# Reshaping a nanobody against tRNA pseudouridine synthase C

Target, from the gammaproteobacterial enzyme: MLEILYQDPWLVAVNKPAGWLVHRSWLDRDEKVVVMQTVRDQIGQHVFTAHRLDRPTSGVLLMGLSSEAGRRLAQQFRAAPHP

Starting nanobody: QVQLVESGGGSVQAGGSLRLSCAASGSTSSIIEMGWFRQAPGKEREGVAALDTDDLTTYYANSVKGRFTVSLDNAKNTVYLQMNSLKPEDTALYYCAARPLFFRSSDDPTENLYWGQGTQVTVSA

Predicted structure:
């Protein structure tokens, strides 16, 4: 189970542990520590990527709870670099 | 909106080598995974190789490990498949594929991928 830090109708924020993948490769069929599927199953609805963290990195991961929310979040990560 | 264009296919005798290229254009900064699938006549399309575009981790099907190498040239937004020690069973239509940053959670790993048109590789005995 992942720690959910925040959730509203548009997005969910989770604390991604180090060693977890955000998404699974099409050739990595046996990987079980995958944030997207775990959160989907935990909250009972699909999640949409907006950004990602590398496998060894821990931190706050934001995901959309609808196609439109995910798309808008992804645009914000692309448009606004953060030091 | 990502477009993928493969090249480098052709005919070669068993034991030979070929290098496939896939040039990506459009919104390429949003691609998080690139690689290759293939489909032989009468068979299901299968994954061959994949590369994470951020940390450059590579994945291979067991049937090609040690013979094929996937690599990325970020400056050209081009992924390559170096195919060595080719066998007749490698004969297939090879497709470039790319995963966008934005996609929904799914149990189907190929959902929402961008695909190229395919390039034919034929390996004769």

The site is mostly loops. The binder's CDR3 runs along target residues H46 to H51, its CDR2 faces R52, and several of its side chains surround the target's W26. Numbering is sequential along each chain, not by an antibody scheme. Every structure and outcome here is computed, and none is measured in a laboratory.

Replacements are always in the binder, and each variant is made from and compared with the running best, initially the starting nanobody.

## 1. G35R/T53N/R99G

Is G35R/T53N/R99G predicted to bind more strongly?

Prediction: No, more weakly. Originally, G35 grazes target W26, T53 grazes R52, and R99 lies loosely along H23 to W26. The variant cannot be placed reliably. Arginine may crowd W26, but no replacement can be singled out.

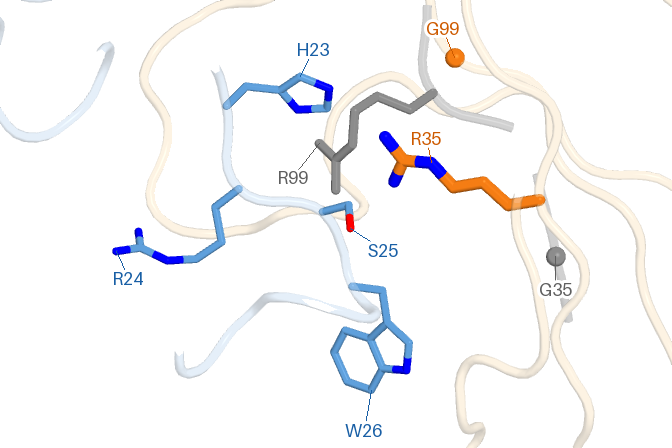
G35R and R99G near target H23 to W26, with old side chains gray, new ones orange and target residues blue. Dashes in these pictures mark polar contacts in a single prediction; the text goes by what most predictions agree on, which may be fewer bonds.

## 2. S105V

What does S105V do to predicted affinity?

Prediction: It leaves it about unchanged. This CDR3 serine hydrogen-bonds to target H46 and V47. Valine keeps only the backbone pairing with V47, but rests against M36, Q37 and V47, perhaps compensating through nonpolar contact.

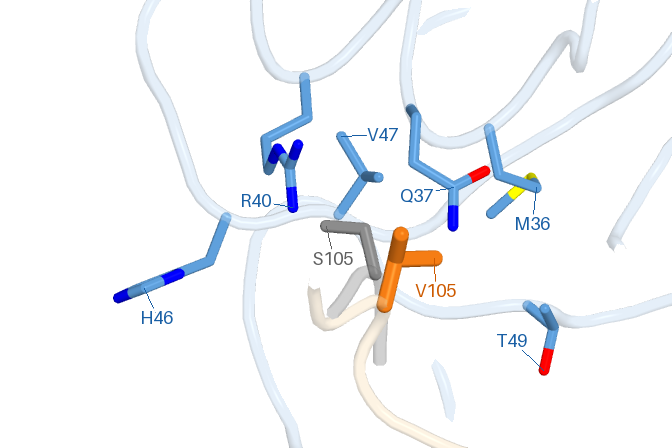
S105V with target M36, Q37, H46 and V47.

## 3. R104E

Would R104E help or hurt the modelled interaction?

Prediction: Neither, really. Both side chains lie against target H46 and F48, suggesting that charge matters little at this CDR3 position.

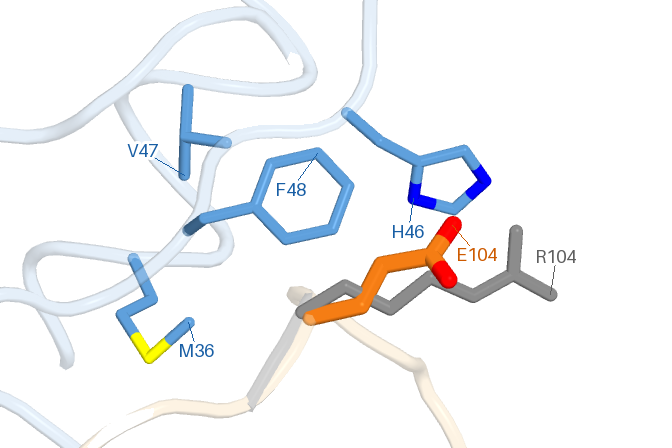
R104E beside target H46 and F48.

## 4. S29Y

Compared with the running best, does S29Y improve predicted binding?

Prediction: No, it is on a par. In CDR1, serine's hydrogen bond to target R78 gives way to tyrosine leaning on that arginine, apparently an even trade.

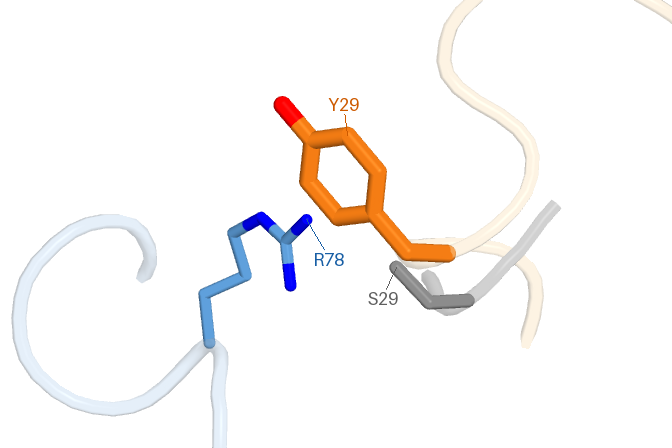
S29Y beside target R78.

## 5. S30L

Is S30L expected to bind more strongly?

Prediction: No, it appears comparable. Serine only brushes target R78, whereas leucine settles against it, and binder D54 gains a salt bridge to target R52. The contacts do not explain why this brings no benefit.

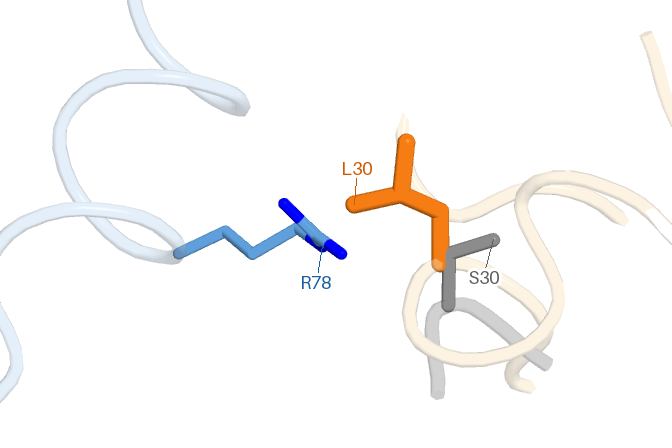
S30L beside target R78.

## 6. Y59P

What does Y59P do to computed affinity?

Prediction: Very little. The CDR2 tyrosine covers target S25, L27 and D28, while proline reaches only L27. Binder E33 loses its hydrogen bond to W26's backbone, but binder D54 pairs with R52. The aromatic ring seems dispensable.

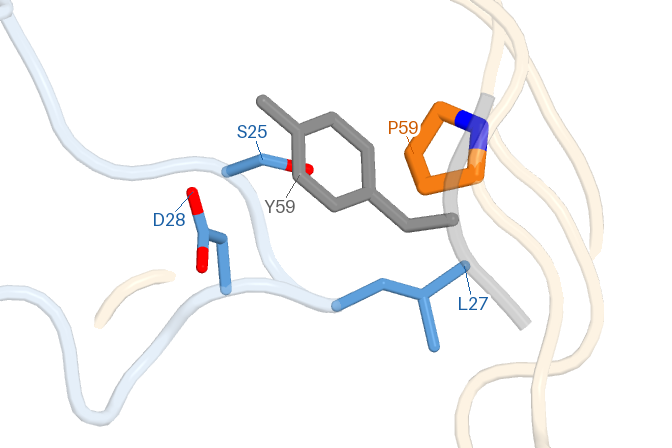
Y59P with target S25, L27 and D28.

## 7. S29Q

Would S29Q help or hurt predicted binding?

Prediction: Neither. Glutamine gives up serine's hydrogen bond to target R78 and finds no lasting partner, so that bond probably contributes little.

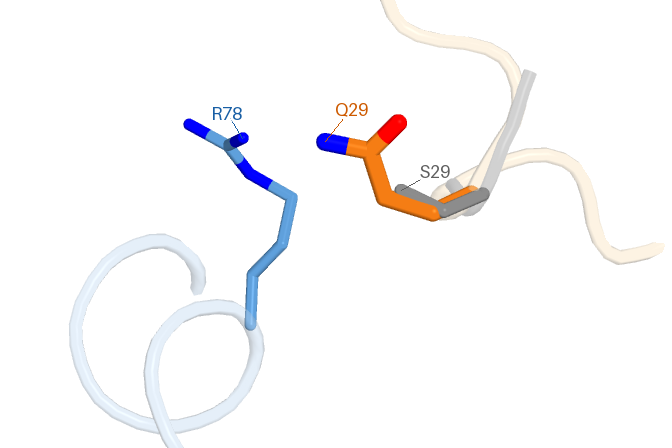
S29Q near target R78.

## 8. D52E

Does D52E improve on the running best's modelled binding?

Prediction: No, they are level. The longer CDR2 acid loses aspartate's salt bridge to target R52 and merely skims H23 and S25. A new hydrogen bond from binder I32's backbone to R52 may offset this.

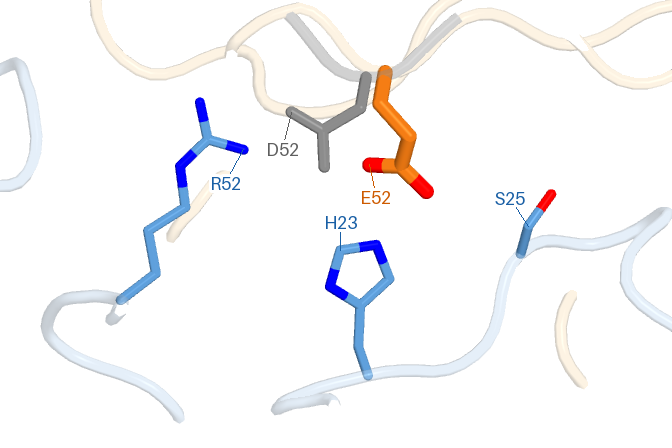
D52E with target H23, S25 and R52.

## 9. T53M

Is T53M predicted to bind more strongly?

Prediction: No, about equally. Threonine hardly reaches target R52, and methionine has no stable contact, so this CDR2 position looks peripheral. The salt bridge between binder D54 and R52 reappears, again without benefit.

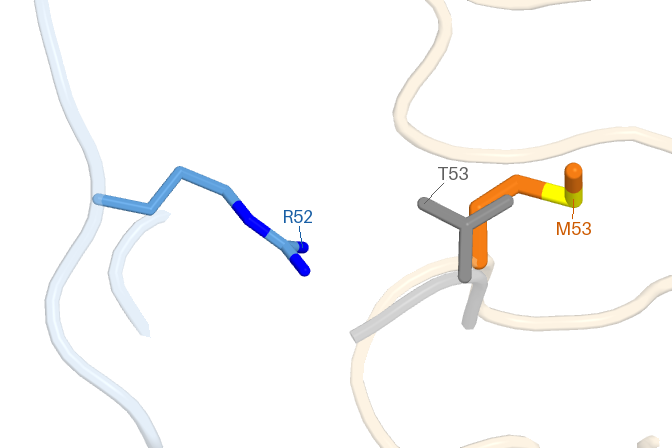
T53M near target R52.

## 10. Y59M/R104E/T110E

What does Y59M/R104E/T110E do to predicted affinity?

Prediction: It raises it. M59 retains target L27 and D28, and E104 stays against H46 and F48. In CDR3, T110 has no regular partner, whereas E110 forms a salt bridge with target R29, as does binder D108. Binder D54 also pairs with R52, and R99 hydrogen-bonds to R24's backbone.

Acids around R29 are a plausible explanation, especially as R104E alone is neutral, but T110E is never tested separately. All three replacements enter the running best.

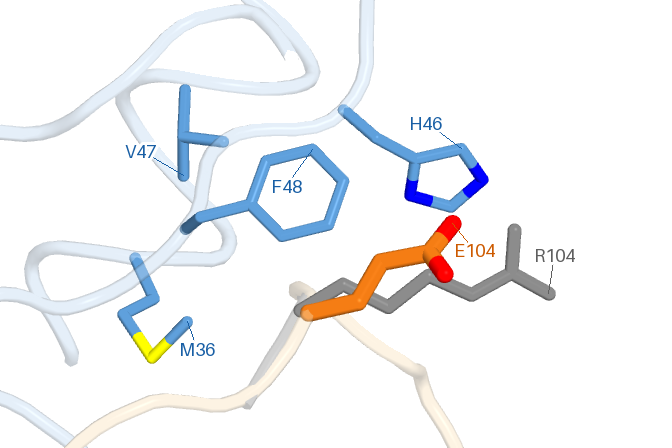
R104E with target M36, H46, V47 and F48.

## 11. D55N

Would D55N help or hurt the modelled interaction?

Prediction: Help. The CDR2 aspartate has no persistent contact, while asparagine lightly meets target D54. The binder's own D54 no longer sits close to that acid, E104 hydrogen-bonds to H46, and P109 reaches R24. Removing a negative charge probably eases repulsion. D55N is carried forward.

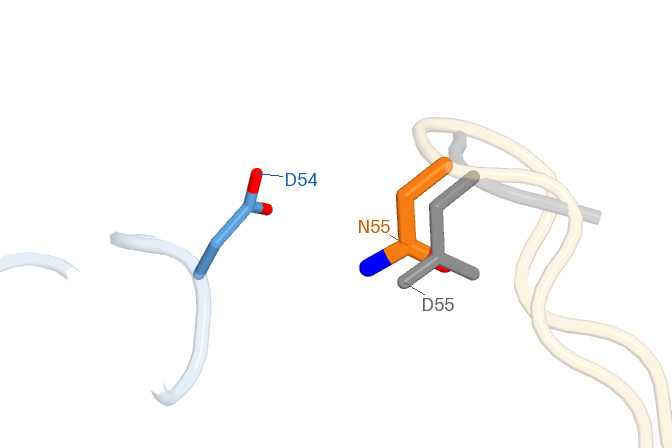
D55N near target D54.

## 12. F103Y/S106W/P109Y

Compared with the running best, does F103Y/S106W/P109Y improve predicted binding?

Prediction: No, it declines sharply. In the running best's CDR3, F103 nestles among target H23, M36 and T49, S106's backbone bonds to Q37, and P109 lies against R24 to W26 and R29. With all three enlarged, no dependable complex emerges. Crowding is plausible, though its source is unresolved.

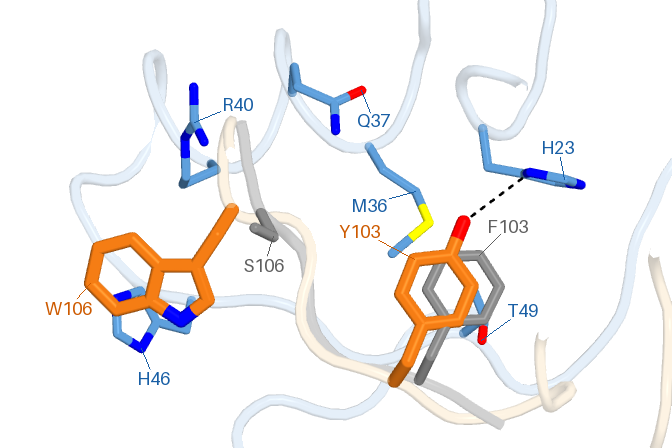
F103Y and S106W with target H23, M36, Q37 and T49.

## 13. L113Y

Is L113Y expected to bind more strongly?

Prediction: No, far more weakly. This CDR3 leucine presses against target W26, and with tyrosine the binder has no trustworthy placement. The larger ring may not fit.

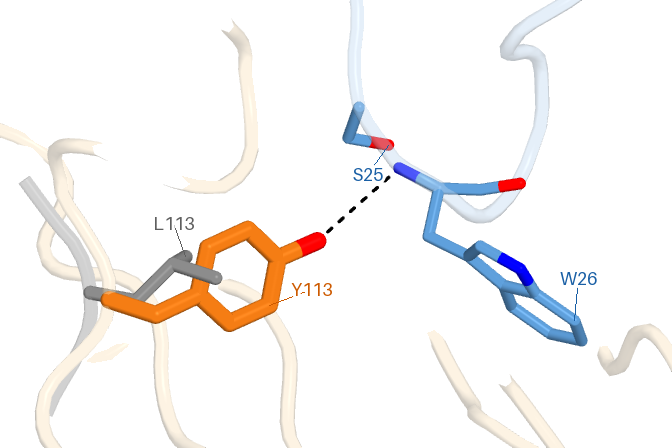
L113Y beside target S25 and W26.

## 14. E33Y/D54N/F102M

What does E33Y/D54N/F102M do to computed affinity?

Prediction: It lowers it. In CDR1, Y33 adds contact with target H23 but lacks glutamate's hydrogen bond to S25. N54 forfeits the salt bridge to R52. In CDR3, M102 keeps F48 and G70 but loses S67 and R71. Binder D108 also releases R29. The polar losses may matter, though the replacements' effects cannot be separated.

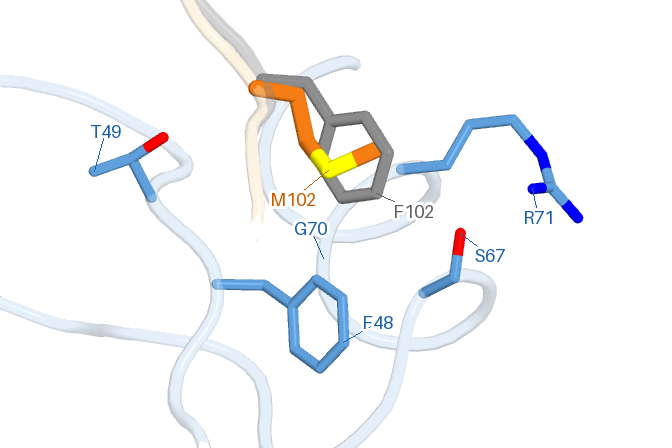
F102M with target F48, S67, G70 and R71.

## 15. G35Q/L101Q/F103K

Would G35Q/L101Q/F103K help or hurt predicted binding?

Prediction: Hurt, greatly. Beforehand, G35 borders target W26, L101 rests on A50 and H51, and F103 on H23, M36 and T49. Afterwards, the binder's position is uncertain. Polar side chains probably suit these close-fitting sites poorly, but the blame cannot be divided.

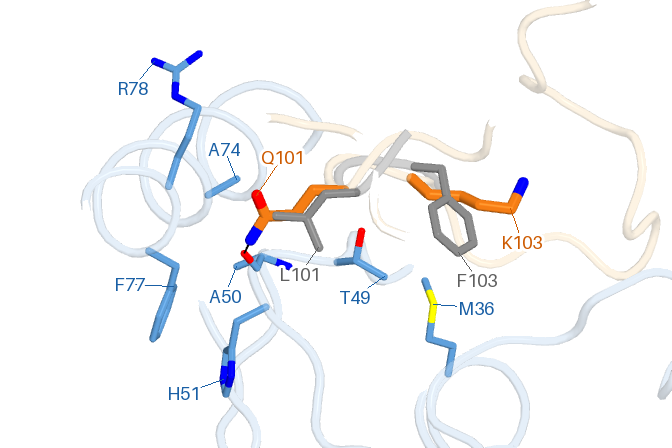
L101Q and F103K with target M36, T49, A50 and H51.

## 16. D52E/S106I/D107Q

Does D52E/S106I/D107Q improve on the running best's modelled binding?

Prediction: No, it falls steeply. E52 keeps the salt bridge to target R52 but approaches the acidic target D54. I106 preserves the backbone bond to Q37. Q107 hydrogen-bonds to R24 and touches R40, but loses aspartate's salt bridge to it. Poorer charge matching may contribute, although D52E alone is neutral in the starting nanobody.

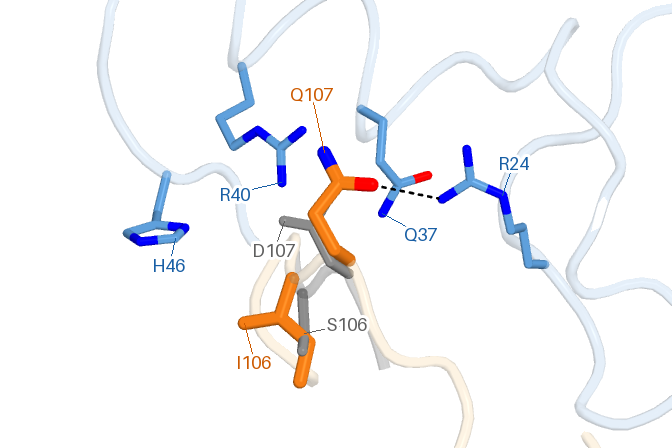
S106I and D107Q with target R24, Q37 and R40.

## 17. L113E

Is L113E predicted to bind more strongly?

Prediction: No, much more weakly. A charge replaces leucine's nonpolar contact with target W26, and no convincing arrangement is found. As tyrosine also fares badly, both shape and polarity may count.

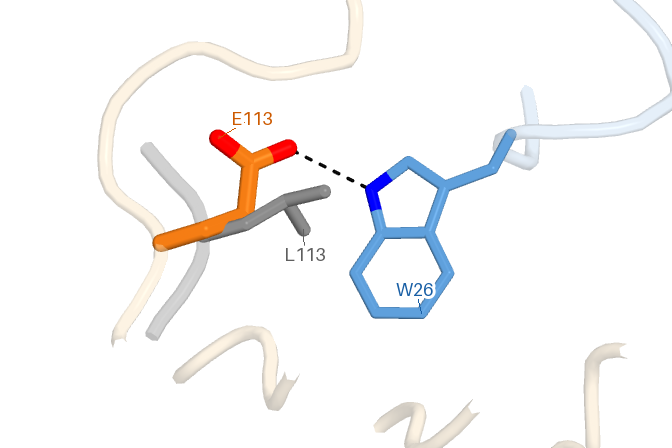
L113E beside target W26.

## 18. F102G

What does F102G do to predicted affinity?

Prediction: It raises it greatly. Phenylalanine touches target F48, S67, G70 and R71. Glycine abandons those contacts and hydrogen-bonds through its backbone to T49, taking over from L101, which now reaches R78. The backbones of binder I32 and S105 gain bonds to R52 and R40, respectively. Lacking a side chain probably lets CDR3 settle more closely along the target. F102G joins the running best.

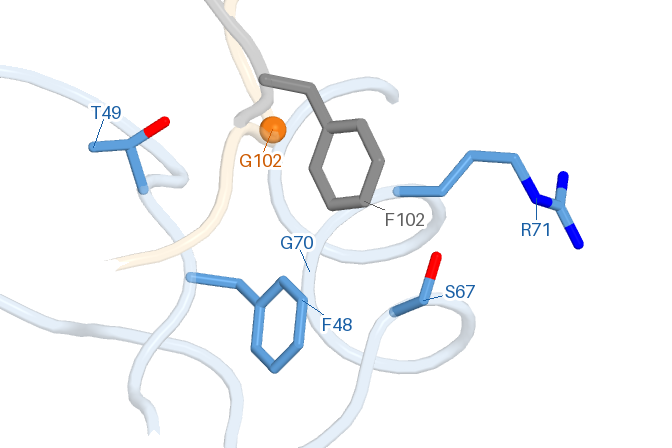
F102G with target F48, T49, S67, G70 and R71.

## 19. L113F

Would L113F help or hurt the modelled interaction?

Prediction: Hurt, substantially. Phenylalanine still contacts target W26, as leucine does, but hydrogen bonds disappear between binder I32 and R52, binder A49 and W26, and binder N55 and target D54. Being nonpolar seems insufficient, and the ring may shift the whole interface.

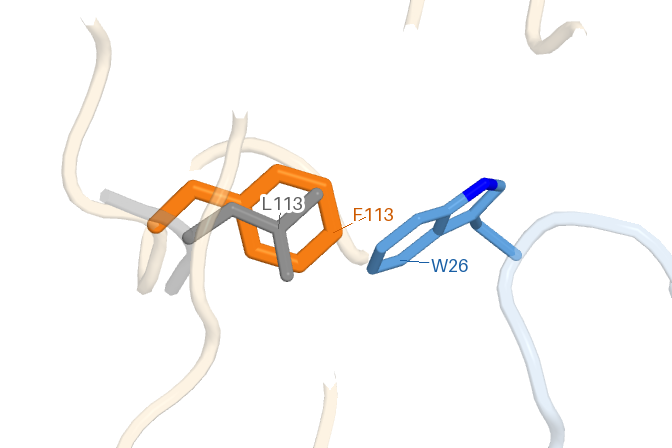
L113F beside target W26.

## What does this target want from a binder?

The overall best carries D55N/Y59M/F102G/R104E/T110E. It has a confidently modelled interface and is predicted to bind far better than the start.

Final sequence: QVQLVESGGGSVQAGGSLRLSCAASGSTSSIIEMGWFRQAPGKEREGVAALDTDNLTTMYANSVKGRFTVSLDNAKNTVYLQMNSLKPEDTALYYCAARPLGFESSDDPEENLYWGQGTQVTVSA

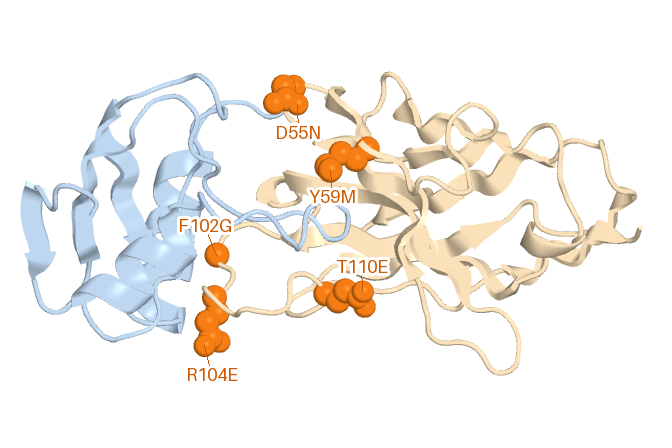
The final complex, target pale blue and binder pale orange, with side chains that differ from the start as orange spheres.

The predictions favor a CDR3 whose backbone pairs with target V47 and T49, with glycine at 102 flanked by nonpolar L101 and F103. They also favor a snug enclosure for target W26, built from binder E33, F37, A50, P109 and especially L113.

Around this core, the favored design sets acids against target arginines: D52 and D54 at R52, D107 at R40, and D108 and E110 at R29. Near the target's D54, neutral asparagine at 55 is preferred to aspartate. Binder positions 29, 30, 53, 59, 104 and 105 tolerate the single replacements tried, without predicted gain.

The predictions argue most clearly against aromatic or acidic residues at 113. Less certainly, since the evidence comes from combined replacements, they discourage enlarging G35, making 101 or 103 polar, and removing the acids at 33, 54 or 107.